# Single substitutions in a minibinder against a putative 3-methyladenine DNA glycosylase

Target, a putative 3-methyladenine DNA glycosylase from Bacteroidota: MNQNRLKADFYQRDVLLVAPDLLGKQLVRVLPNGIKLNHLITEVEAYKGIDDLACHASKGKTERNKVMFMQGGLVYVYLIYGMYWMLNVVTSVEGVPEAVLIRGITDYSGPGRLTKHLQIDKSFYAENLMESSRIWIEDIGFSPEFTTTPRIGVDYAGSYWANIPWRFIVE

Starting binder, 63 residues: MTKEEMRKEVVRILREYIETGEDKKAFKERLLELFKGFELEDIDEMRESLTKEQSKAHHEILQ

This is the structural model for those sequences.
Amino acid sequence: MNQNRLKADFYQRDVLLVAPDLLGKQLVRVLPNGIKLNHLITEVEAYKGIDDLACHASKGKTERNKVMFMQGGLVYVYLIYGMYWMLNVVTSVEGVPEAVLIRGITDYSGPGRLTKHLQIDKSFYAENLMESSRIWIEDIGFSPEFTTTPRIGVDYAGSYWANIPWRFIVE
Amino acid sequence: MTKEEMRKEVVRILREYIETGEDKKAFKERLLELFKGFELEDIDEMRESLTKEQSKAHHEILQ
């Protein structure tokens, strides 16, 4: 493990601090065949807890979303449309259900495209980014400029939450 | 099937669900079958074209 791996103190912060700070970090994936994939994170969305009507936690704790209530630095994955894994990084301290959705990495724009490339599946549920031998995130000293927009596909959450600018995109 | 044809079919299915309010599971199966031929980006683009009522119905069916 190199010394640049992000540690607990990075993840155990408010999701609105963690999300933009993840831009320009290096997402590392070691495949079963030993090939190491390295990509910069280029697009993320923040989902902030019980009050955020776009967040899974707004409906309370479930068996599927219970990792969101655990310590920051754990992976939360879920399947949409029966075929695409969504890769999320849990943030904040235990009991505070917040997470960052990874929507883009270098060369792979789109949350389903990147997880297919990285070969993410259900086995990554609750994977610990601080200790995993197969997936982690590194600080490489790059802090890109970024813009913010509303999150994608959350109109069901009502006007306020659908328009809050919690999608962060490298320029 | 084209992206336009997929979008129109989604709207038709969602209107039917809104009008009947029954058997959410059957509507889910129809939508999932329809999406098998499309990339996630195509589905996301289609979702952005939905009215707020349609978006809410889409979410209710697929959550």

The site centered on Tyr81, in a target loop, which the binder surrounded with Leu32, Phe35, Leu40, Ile43, Arg47, His58 and Leu62. The target's Ile80, Tyr84, Pro111, Gly153, Tyr156 and Lys59 supplied further contacts.

All structures and binding outcomes here were computed, and none was measured. Each round made one substitution in the reference, meaning the best design up to that point.

## Round 1: D44E

Asp44, in the binder's third helix, only grazed the target's Arg103. For D44E, the predicted binding verdict was favorable, and it became the reference. Glu44 packed against the target's Ile152, while the binder's His59 lost a hydrogen bond to the target's Lys59. The extra methylene probably gave the side chain useful reach without changing its charge.

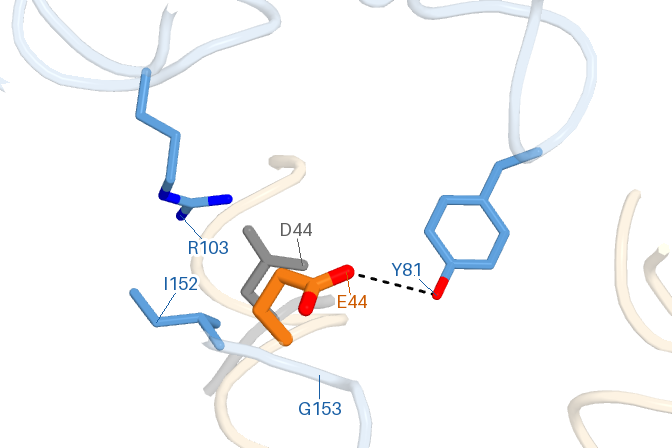
D44E near the target's Arg103 and Ile152, with the old side chain gray, the new one orange and target residues blue. Dashes in these pictures mark polar contacts in a single prediction; the text counts only contacts that most of the models share.

## Round 2: K36M

Lys36, in a binder loop, made marginal contact with the target's Met83. K36M pushed predicted binding downward and was dropped. Methionine touched Met83 just as lightly, so the contacts did not explain the decline.

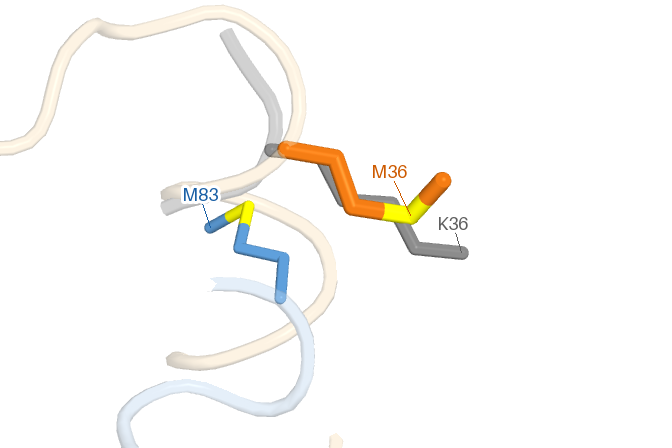
K36M beside the target's Met83.

## Round 3: H58R

His58, in the binder's fourth helix, packed against the target's Tyr81. Introduced into this binder, H58R was a large setback for predicted binding and was discarded. The variant could not be placed reliably on the target. A long, charged arginine may have fitted poorly where a compact ring had been.

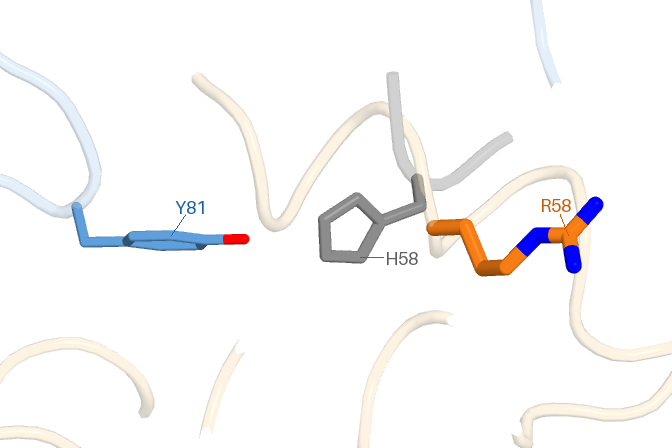
H58R with the target's Tyr81.

## Round 4: L32I

Leu32, in the binder's second helix, also lay against the target's Tyr81. The predicted effect of L32I was that binding got neither stronger nor weaker, so the reference stood. Isoleucine kept the contact, suggesting that either branching pattern could provide the nonpolar surface.

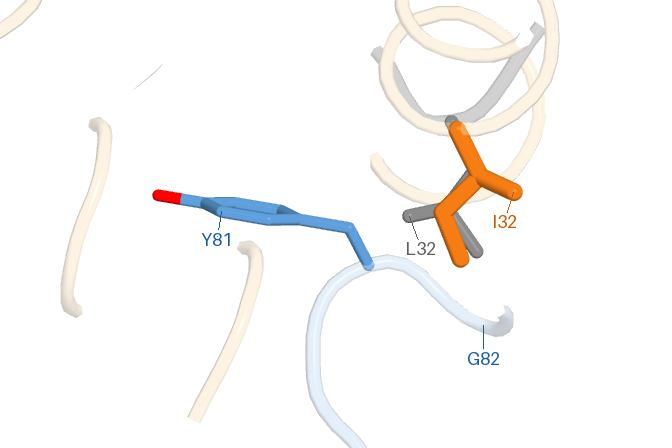
L32I near the target's Tyr81 and Gly82.

## Round 5: E39T

Glu39, in a binder loop, brushed the target's Tyr84. Judged against the reference, the computed effect of E39T was neutral, and it was not kept. Threonine was equally peripheral. The binder's Glu41 lost a salt bridge to the target's Arg113, and Glu44 came off the target's Ile152, at no evident cost.

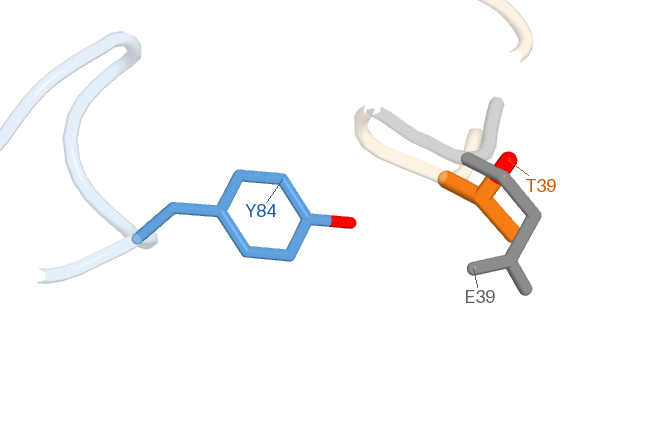
E39T beside the target's Tyr84.

## Round 6: L32F

L32F put an aromatic ring in place of the binder leucine that rested on the target's Tyr81. The predicted verdict was neutral, and Leu32 stayed. Phenylalanine reached the target's Gly82 as well as Tyr81, but the salt bridge from the binder's Glu41 to the target's Arg113 disappeared. Position 32 seemed to tolerate several hydrophobic shapes.

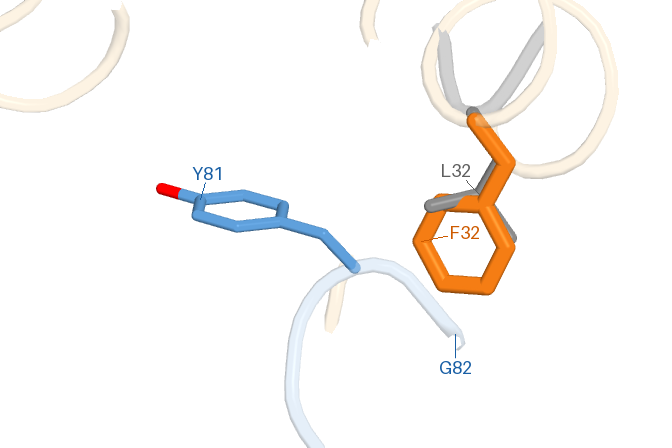
L32F with the target's Tyr81 and Gly82.

## Round 7: L40H

Leu40, in the binder's third helix, nestled among the target's Ile80, Tyr81, Tyr84 and Pro111, with a backbone hydrogen bond to Tyr84. L40H moved modelled binding downward and was rejected. Histidine kept those contacts and added the target's Met86, while the binder's Glu44 left the target's Ile152. Burying a polar ring in this largely hydrophobic patch probably cost more than the added contact returned.

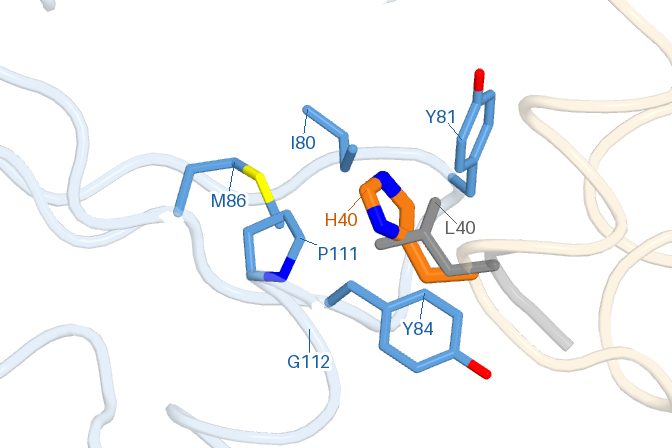
L40H among the target's Ile80, Tyr81, Tyr84, Met86 and Pro111.

## Round 8: I43D

Ile43, in the same binder helix, packed on the target's Tyr81. I43D was a major setback for predicted binding and was abandoned. No dependable bound arrangement emerged. Aspartate likely removed nonpolar packing and placed a charge where shedding water was costly.

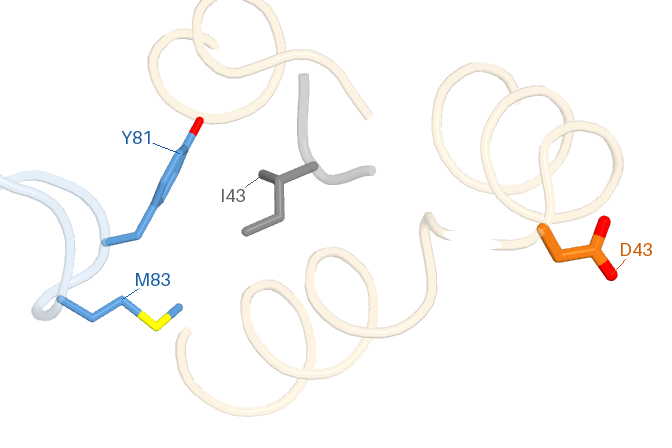
I43D, laid onto the earlier design's pose, near the target's Tyr81 and Met83.

## Round 9: L62F

Leu62, near the end of the binder's fourth helix, contacted the target's Tyr81. With L62F, binding was predicted to get stronger, and this variant became the reference. Phe62 still packed on Tyr81, and the binder's His58 gained a hydrogen bond to that tyrosine. The broader ring may have seated Tyr81 in a way that favored this bond.

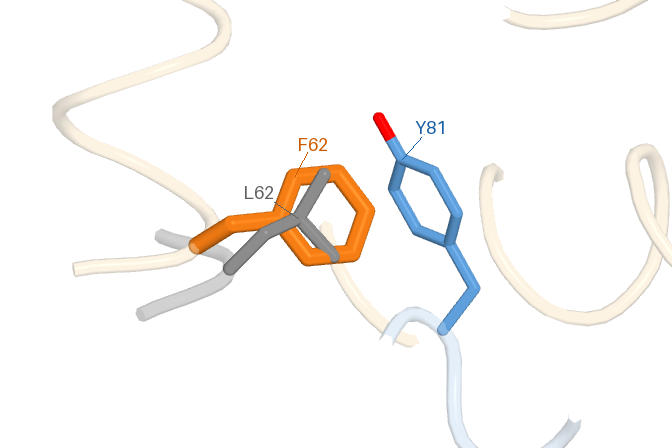
L62F against the target's Tyr81.

## Round 10: H58F

The binder's His58 now both packed against and hydrogen-bonded to the target's Tyr81. Relative to the reference, H58F caused a large reduction in computed binding, so histidine stayed. Phenylalanine preserved the packing but could not form the bond, and the binder's Arg47 stopped packing on the target's Gly153. Together with H58R, this suggested a need for both compactness and polarity.

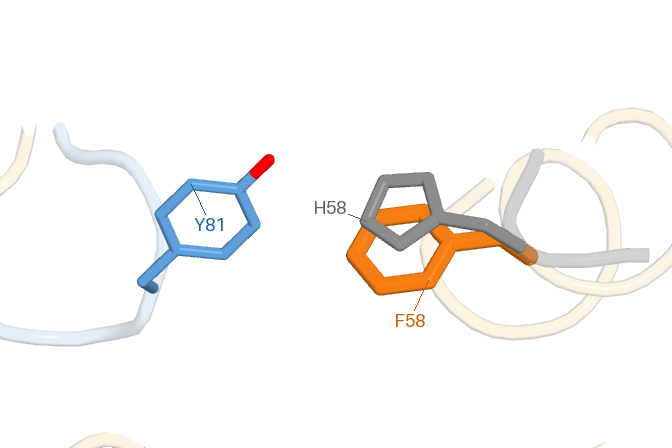
H58F beside the target's Tyr81.

## Round 11: E44Q

In the current reference, the binder's Glu44 formed a salt bridge with the target's Arg103 and packed on its Ile152. For E44Q, the modelled verdict was unfavorable, and glutamate was retained. Glutamine kept the packing but lost the bridge. Since the two side chains are nearly the same size, charge was the likely difference.

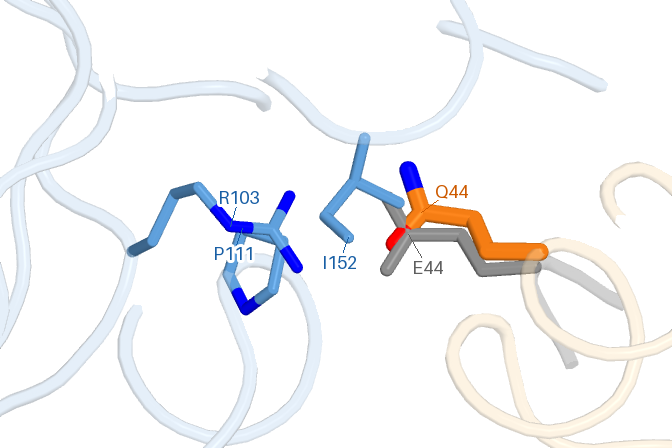
E44Q near the target's Arg103 and Ile152.

## Round 12: E39R

By this stage the binder's Glu39 made a salt bridge with the target's Arg113. E39R drove predicted binding downward and was set aside. Arg39 lost the bridge and only skimmed the target's Tyr84. Uncharged threonine had been tolerated in an earlier reference, so repulsion from Arg113 may have mattered along with the lost pairing.

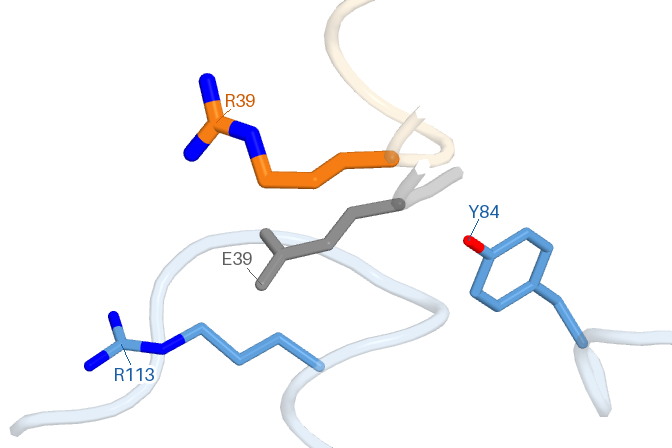
E39R with the target's Tyr84 and Arg113.

## Round 13: E44V

E44V put a short, branched side chain in place of the binder glutamate that engaged the target's Arg103 and Ile152. It was a severe setback for predicted binding and was not adopted. Valine made no salt bridge and hardly reached Ile152, and the binder's Arg47 lost its packing on the target's Gly153. Aspartate had offered charge and glutamine length, whereas valine offered neither, which plausibly explained the size of the drop.

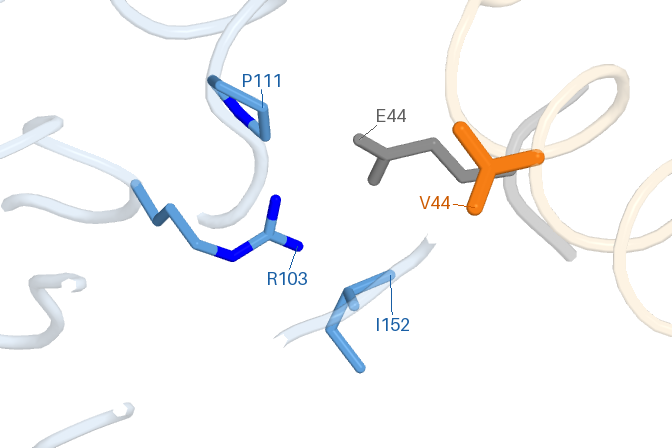
E44V near the target's Arg103 and Ile152.

## Round 14: R47Y

Arg47, in the binder's third helix, hydrogen-bonded to the target's Tyr81 and to the backbone of its Gly153, on which it also packed. Binding was predicted to get stronger with R47Y, which became the reference. Tyr47 gave up the backbone bond but kept the other contacts and added packing on the target's Ile152. Its ring probably covered this loop better while its hydroxyl still served Tyr81.

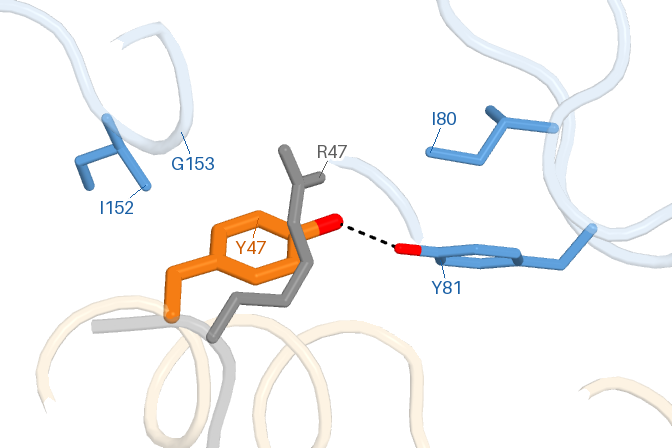
R47Y with the target's Tyr81, Ile152 and Gly153.

## Round 15: K56R

Lys56, in the binder's fourth helix, lay against the target's Tyr156. Compared with the reference, the predicted effect of K56R was neutral, and lysine remained. Arginine made the same contact, so the two long, basic side chains appeared interchangeable here.

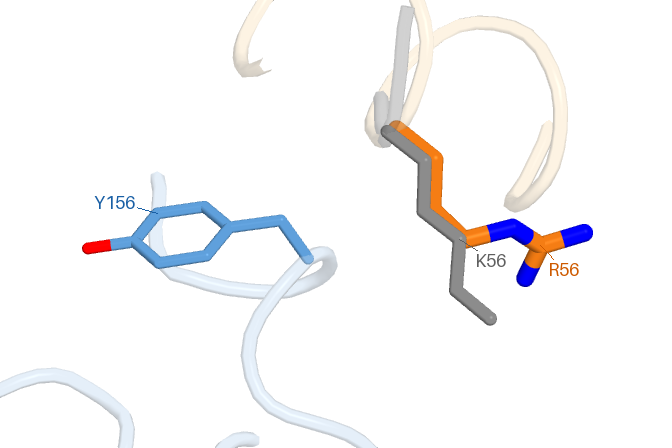
K56R beside the target's Tyr156.

## Round 16: I43V

I43V trimmed one carbon from the binder isoleucine that packed on the target's Tyr81. The computed verdict was neutral, leaving the reference unchanged. Valine held the contact, and the binder's Glu39 gained packing on the target's Arg113. Set beside I43D, this suggested that nonpolar character mattered more than exact size.

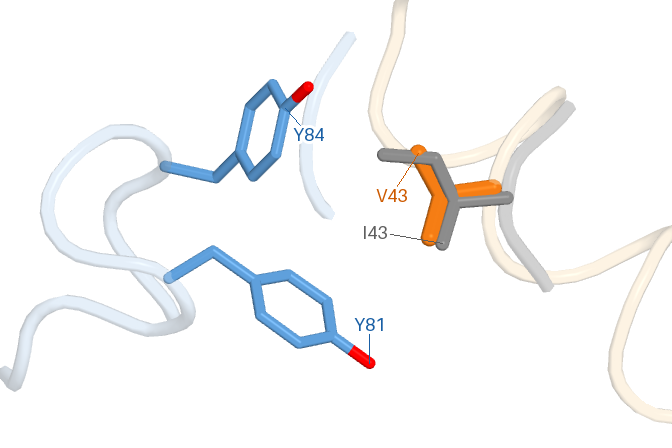
I43V near the target's Tyr81 and Tyr84.

## Round 17: Y47L

The binder's Tyr47 hydrogen-bonded to the target's Tyr81 and covered its Ile152 and Gly153. Y47L sent predicted binding downward, so tyrosine stayed. Leucine lost those interactions and scarcely touched Tyr81, probably because it was shorter and had no polar tip. New hydrogen bonds, from the binder's Leu40 backbone to the target's Tyr84 and from the binder's Glu48 to the target's Gly153 backbone, did not compensate.

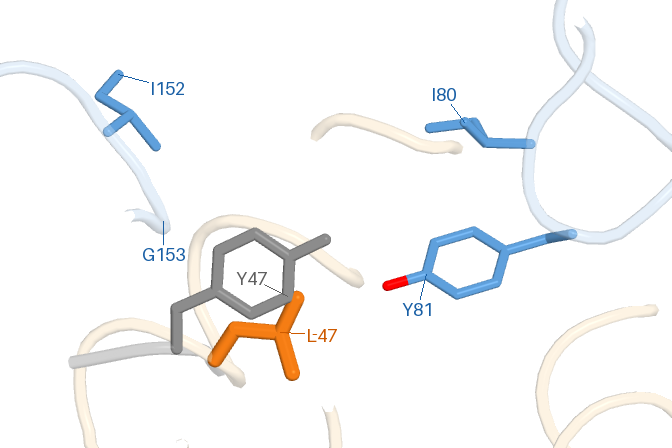
Y47L with the target's Tyr81, Ile152 and Gly153.

## Round 18: H58F

H58F was now made in the binder carrying Tyr47, where His58 still packed on and hydrogen-bonded to the target's Tyr81. It was again a large setback for predicted binding and was discarded. Phe58 kept only the packing. The binder's Tyr47 also lost its bond to Tyr81 and its contact with the target's Ile152, although the binder's Ile43 gained packing on the target's Tyr84. In both backgrounds, the disruption seemed to spread to position 47.

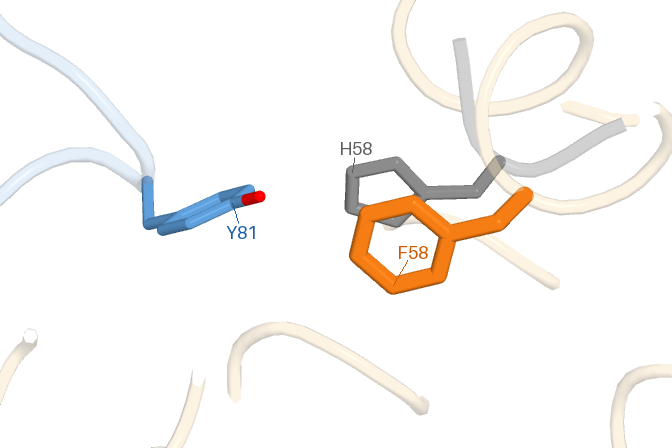
H58F with the target's Tyr81.

## The resulting design

The best design carried D44E/R47Y/L62F. It had a confidently modelled interface and was predicted to bind far better than the starting binder.

Final sequence: MTKEEMRKEVVRILREYIETGEDKKAFKERLLELFKGFELEDIEEMYESLTKEQSKAHHEIFQ

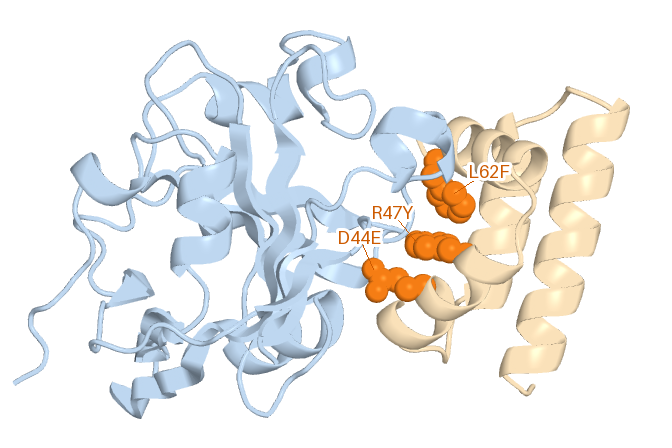
The whole final complex, with the target pale blue, the binder pale orange and the side chains that differ from the start as orange spheres.

## What this target wants from a binder

The predictions favored enclosing the target's Tyr81 with both nonpolar surfaces and hydrogen-bonding partners. On the binder, that meant histidine at 58, tyrosine at 47 and phenylalanine at 62, supported by isoleucine or valine at 43 and any of leucine, isoleucine or phenylalanine at 32. Leucine at 40 suited the hydrophobic patch around the target's Ile80, Tyr84 and Met86.

Around this core, the models favored acids facing the target's arginines. The binder's Glu44 had both the charge for Arg103 and the length for Ile152, while its Glu39 and Glu41 paired with Arg113. Either lysine or arginine at binder position 56 served against the target's Tyr156.

The predictions argued against replacing the binder's His58 with arginine or phenylalanine, putting aspartate at 43, or shortening and neutralizing Glu44 with valine. Smaller but clear predicted penalties came with histidine at 40, glutamine at 44, leucine at 47, arginine at 39 and, for no evident reason, methionine at 36.